Researcher: An arginine stands out at this site on the small subunit of Escherichia coli nitrite reductase (NADH), where it faces acidic side chains of a 92-residue minibinder.

The target is: MSQWKDICKIDDILPETGVCALLGDEQVAIFRPYHSDQVFAISNIDPFFESSVLSRGLIAEHQGELWVASPLKKQRFRLSDGLCMEDEQFSVKHYEARVKDGVVQLRG

The starting binder is: MSLKEQFEKYVEFEAIEQIKKISKLVIKFLESKDVEEKKKIEKEVDKEYKKFAKEFFEKPYSDKELENIINFIILMGGFDMEYALFLFKENQ

Modeller: The structures and the changes in binding are all predicted, not measured. Each variant is built on and compared with the reference, the best design so far.

Researcher: How does K43V+Y49D fare against the starting binder?

Modeller: It is predicted to fare far worse. In binder helix 3, K43 hydrogen-bonds to the backbone of target D11 and rests on D12 and L14, while binder Y49 lies against that arginine, R56. The variant has no reliable placement, and the blame cannot be divided between the substitutions.

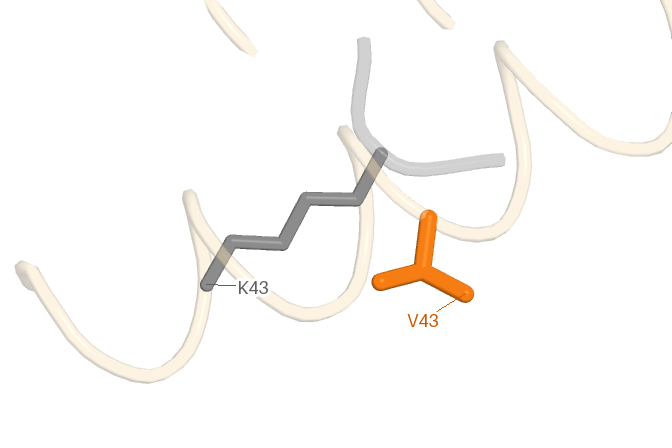
K43V is shown with the old binder overlaid on the new pose, old side chain gray and new orange; target residues, otherwise blue, are too distant to appear. Here and below, any dashes link polar atoms that lie close in one sampled model; the text follows the consensus of the predictions, so the two can differ.

Researcher: Is it true that D80Q leaves binding unaffected?

Modeller: No, predicted binding drops sharply. D80, in binder helix 4, forms a salt bridge with target R56. Glutamine still touches R56 and hydrogen-bonds to the target's C20 backbone, but this apparently cannot replace the negative charge.

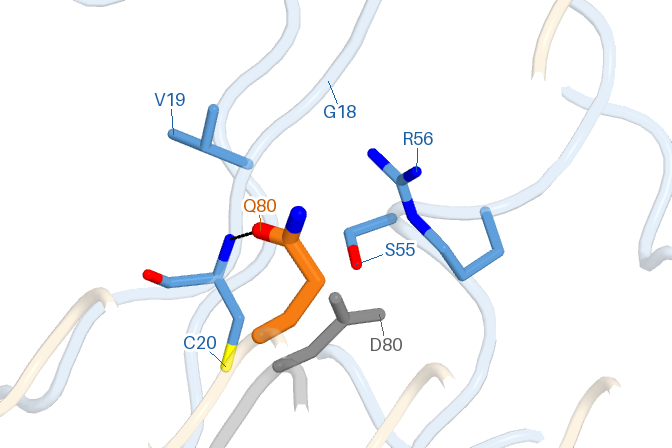
D80Q is shown with target C20, S55 and R56.

Researcher: Could E14A weaken the interaction?

Modeller: Unlikely; it is expected to stay similar. Neither side chain at this binder loop position keeps contact with the target. Despite added contacts elsewhere, the starting design remains the reference.

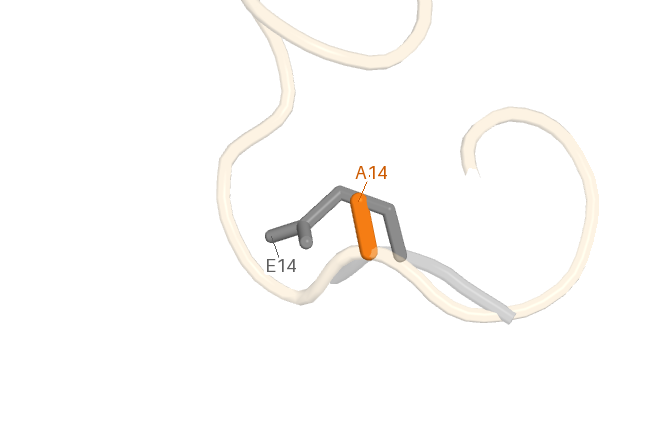
E14A is shown with no target residue nearby.

Researcher: Would Y49W+A53I+I70F+M81K be a gain or a loss?

Modeller: Probably a loss, as modelled. Binder Y49 originally meets target R56, and binder M81 meets target L22 and Q27. The pose shifts, leaving none of the new side chains in steady contact, so no single cause emerges.

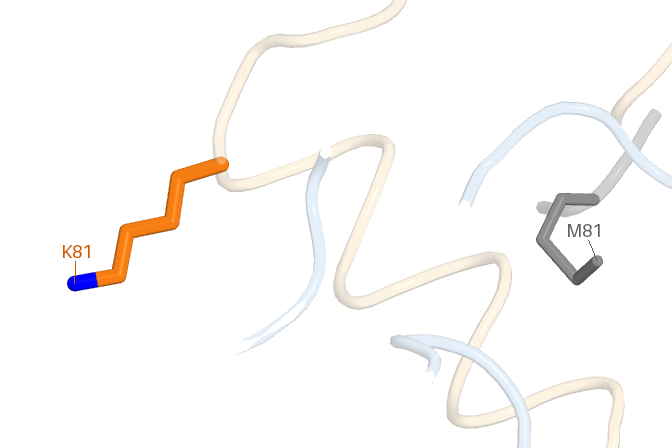
M81K is shown with the old binder overlaid on the new pose and no target residue in range.

Researcher: Consider Y49W+P60K+L66E+I70F. Does it raise, lower or preserve binding?

Modeller: It roughly preserves predicted binding, and the reference stands. Binder W49 lies against target R56 and adds a hydrogen bond to its backbone. Where binder I70 only grazes target L72, phenylalanine reaches the target's F49, L72 and K73. Binder positions 60 and 66 make no lasting contact. The contacts don't explain why nothing is gained.

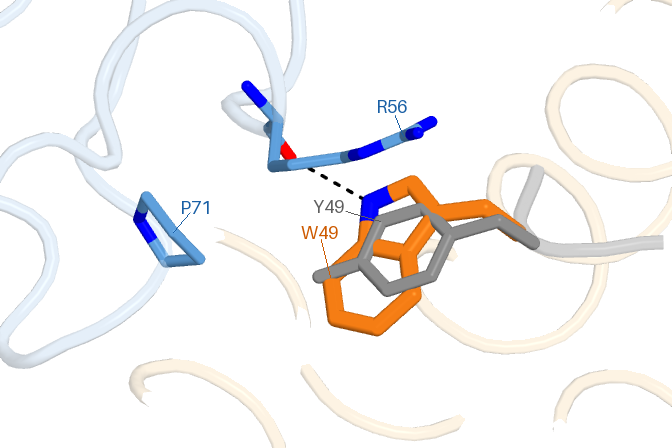
Y49W is shown with target R56 and P71.

Researcher: How does I27V+Y49W+I70F+L85Q compare with the reference?

Modeller: It fares far better in the prediction and becomes the reference. Binder W49 again bonds to the backbone of target R56, and binder F70 settles against target F49 and L72, a hydrophobic surface suited to an aromatic ring. Binder L85 leans on target L22, which glutamine only brushes, while position 27 in helix 2 stays off the interface.

Since the previous variant shares both aromatics, the difference may lie in I27V, L85Q or the absence of P60K+L66E. None is isolated.

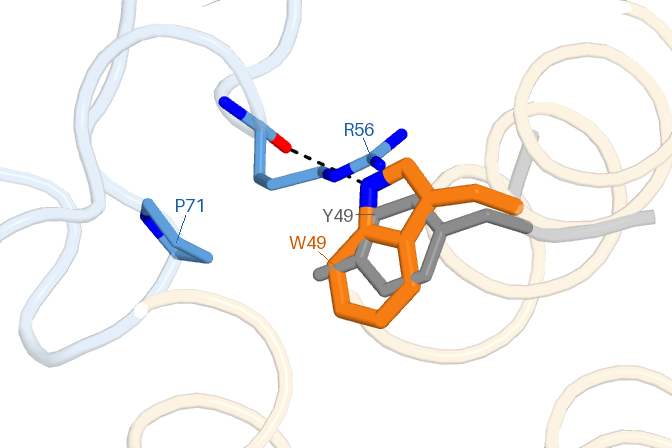
Y49W is shown in this variant beside target R56 and P71.

Researcher: Would A53Y+K54L+M81W+Y83F leave binding unchanged?

Modeller: No, computed binding falls steeply. Binder A53 touches target L58; tyrosine also reaches G57 and P71 and bonds to the backbones of A69 and S70. Binder W81 keeps methionine's partners, and position 83 stays out of contact. However, binder residue 54 nearly lets go of L58, and binder K39 loses its salt bridge to target D12. Added bulk may disturb how the binder sits.

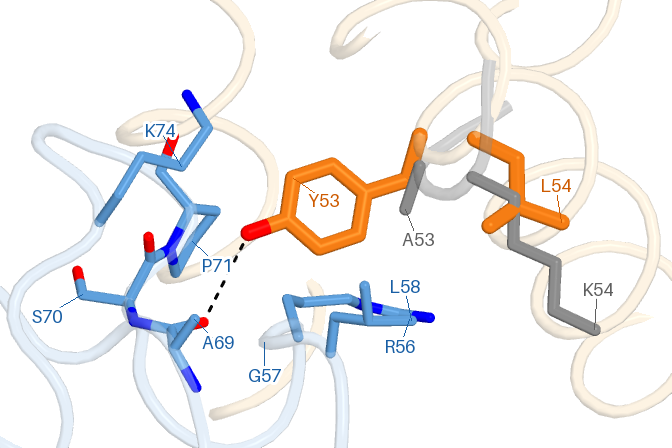
A53Y+K54L is shown with target G57, L58, A69, S70 and P71.

Researcher: Could D46W weaken the interaction?

Modeller: Yes, it is predicted to weaken it greatly. Binder D46 forms a salt bridge with target R56, and with tryptophan no dependable pose emerges. The large ring may not fit, though this variant cannot separate size from lost charge.

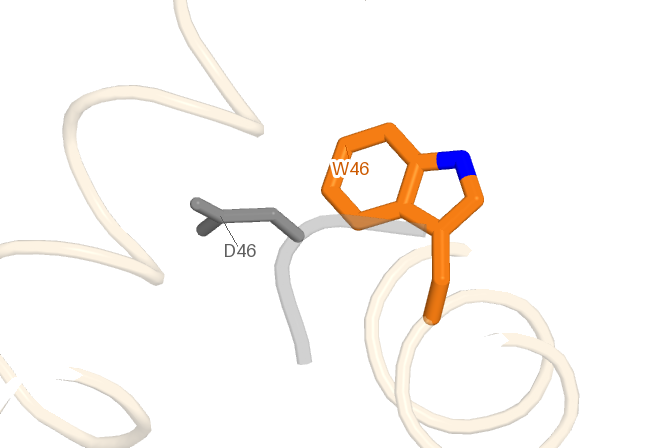
D46W is shown with the old binder overlaid on the new pose and no target residue close enough to draw.

Researcher: Is Q85M+L87P a gain or a loss?

Modeller: A predicted loss. Binder L87 rests on target C8, whereas proline only skims target I7 and L22. Binder position 85 gives up its faint contact with L22. Proline may also distort helix 4, since it lacks the backbone NH that helical hydrogen bonds need.

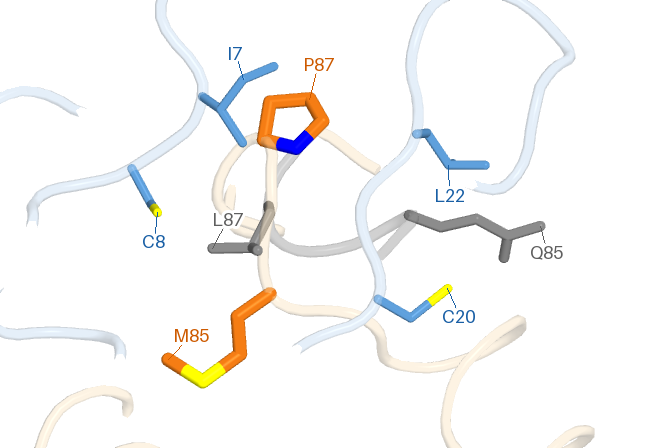
Q85M+L87P is shown with target I7, C8, C20 and L22.

Researcher: Take K43H+K50R. Does binding rise, fall or hold?

Modeller: It is expected to hold, so the reference stays. Binder H43 keeps target L14 but loses D11 and D12. Binder R50 exchanges lysine's salt bridge with target E16 for a hydrogen bond to the P15 backbone and contact with T17. These trades may roughly cancel.

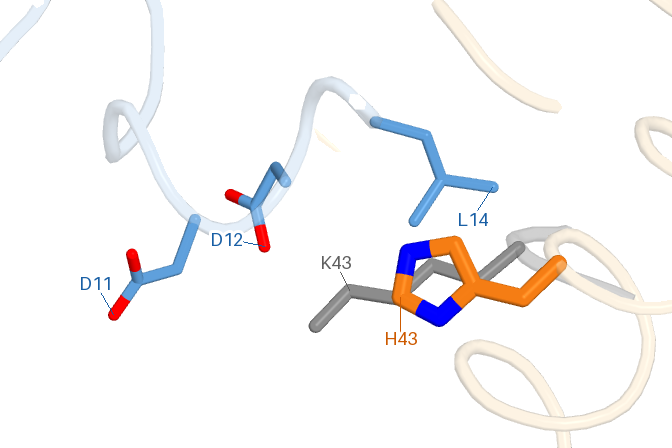
K43H is shown with target D11, D12 and L14.

Researcher: How does L87W fare?

Modeller: Far worse, by prediction. The binder's leucine fits against target C8, but the tryptophan variant cannot be placed with confidence. Together with the proline variant, this suggests the spot suits a medium-sized, helix-friendly hydrophobic residue.

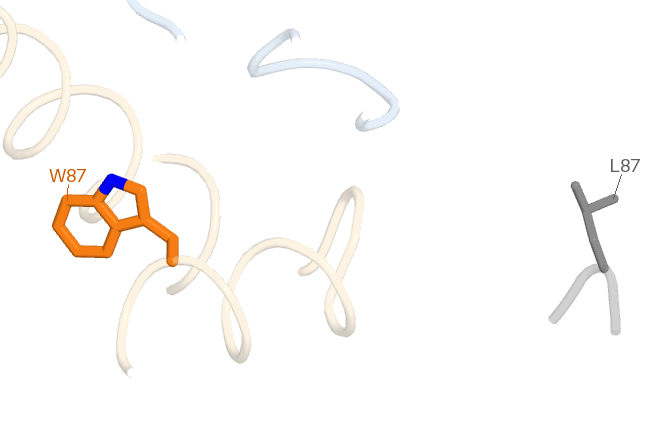
L87W is shown with the old binder overlaid on the new pose and no target residue nearby.

Researcher: Is binding unaffected by A53L+M81I+Y83F+N91R?

Modeller: No, modelled binding drops a long way. In the reference, binder A53 meets target L58, binder M81 meets target L22 and Q27, and binder N91 bonds to the target's I7 backbone. Without a trustworthy pose for the variant, the cause remains open.

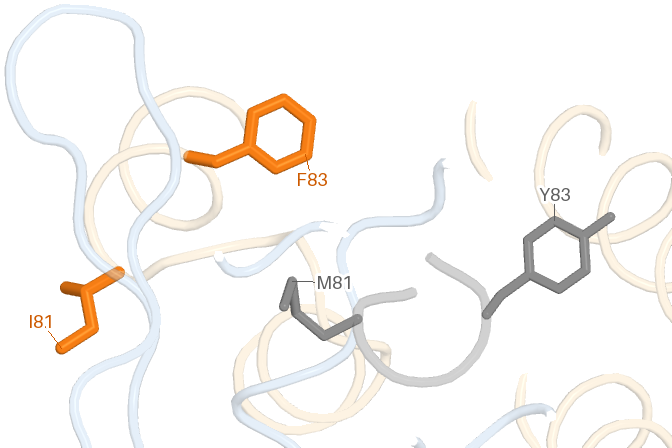
M81I+Y83F is shown with the old binder overlaid on the new pose and no target residue in range.

Researcher: Could A53I weaken the interaction?

Modeller: Unlikely; it is predicted to strengthen it, and this becomes the reference. Isoleucine keeps alanine's contact with target L58 and extends to P71, plausibly filling a hydrophobic gap. The earlier variants with isoleucine, tyrosine or leucine here carry other substitutions too, so their setbacks cannot be pinned on this position.

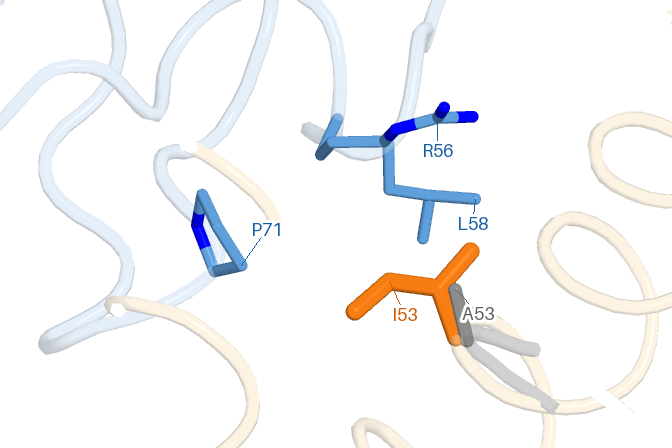
A53I is shown with target R56, L58 and P71.

Researcher: Would Q6E+D46S be a gain or a loss?

Modeller: A slight predicted gain, and both substitutions enter the reference. Binder position 46 gives up its salt bridge with target R56, and serine tucks against target L14 and T17. Binder position 6, in helix 1, has no steady contact either way, though it may contribute. That bridge thus seems dispensable, which points to bulk as the trouble with D46W.

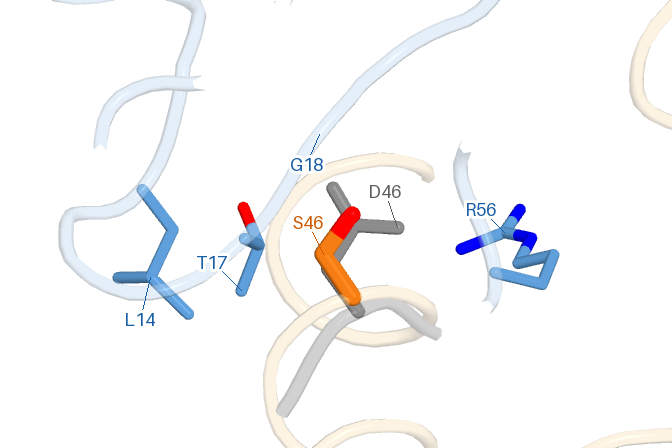
D46S is shown with target L14, T17, G18 and R56.

Researcher: Consider K50L+F56V+M81K+F88H. Does it raise, lower or preserve binding?

Modeller: It preserves computed binding and is not carried forward. Binder L50 lies along target E16 and T17 as lysine does, and binder position 56 remains marginal. Binder K81 keeps target Q27 but loses L22, while binder H88 retains L22 and adds a hydrogen bond to target K5, perhaps compensating.

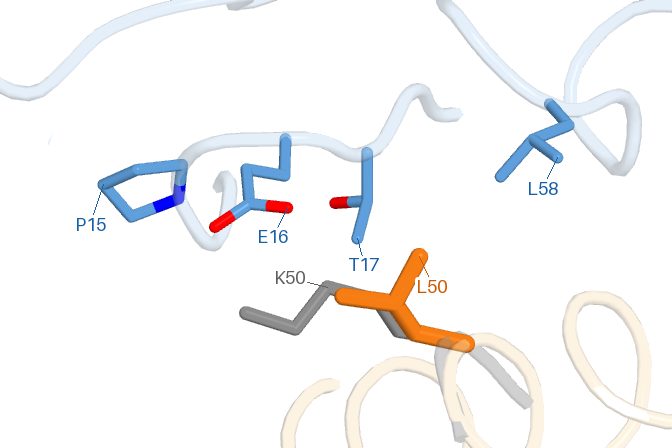
K50L is shown with target P15, E16, T17 and L58.

Researcher: Which design is best overall?

Modeller: The one carrying Q6E+I27V+D46S+Y49W+A53I+I70F+L85Q, predicted to bind far better than the start, with a confidently modelled interface.

Its sequence is: MSLKEEFEKYVEFEAIEQIKKISKLVVKFLESKDVEEKKKIEKEVSKEWKKFIKEFFEKPYSDKELENIFNFIILMGGFDMEYAQFLFKENQ

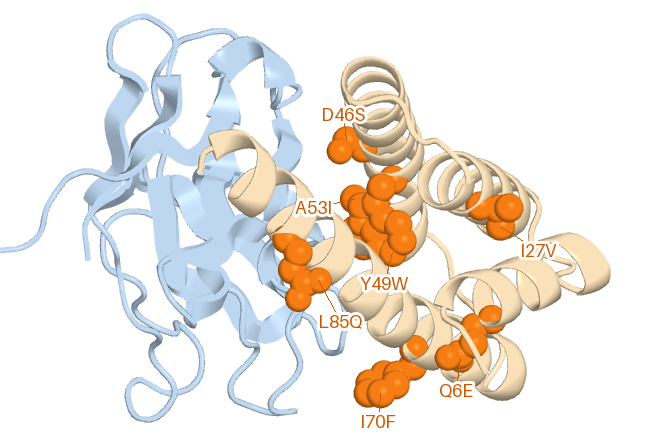
The final complex is shown with the target pale blue, the binder pale orange and the substituted side chains as orange spheres.

Researcher: What does this target want from a binder?

Modeller: The predictions favor an interface carried by binder helices 3 and 4. Around target R56, they favor an acidic residue at binder position 80, an aromatic at 49 and something small at 46.

The target's L58, P71 and L72 patch suits the binder's hydrophobic I53, F57, F70 and I73, though only I53 has support from a single substitution. Binder A84 and L87 cover target C20, A21 and C8, while binder K39 and K54 pair with target D12 and E16. Binder positions 43, 50, 81 and 88 tolerate some changes.

The predictions argue against neutralizing binder D80, placing tryptophan at 46 or 87, and probably putting proline at 87.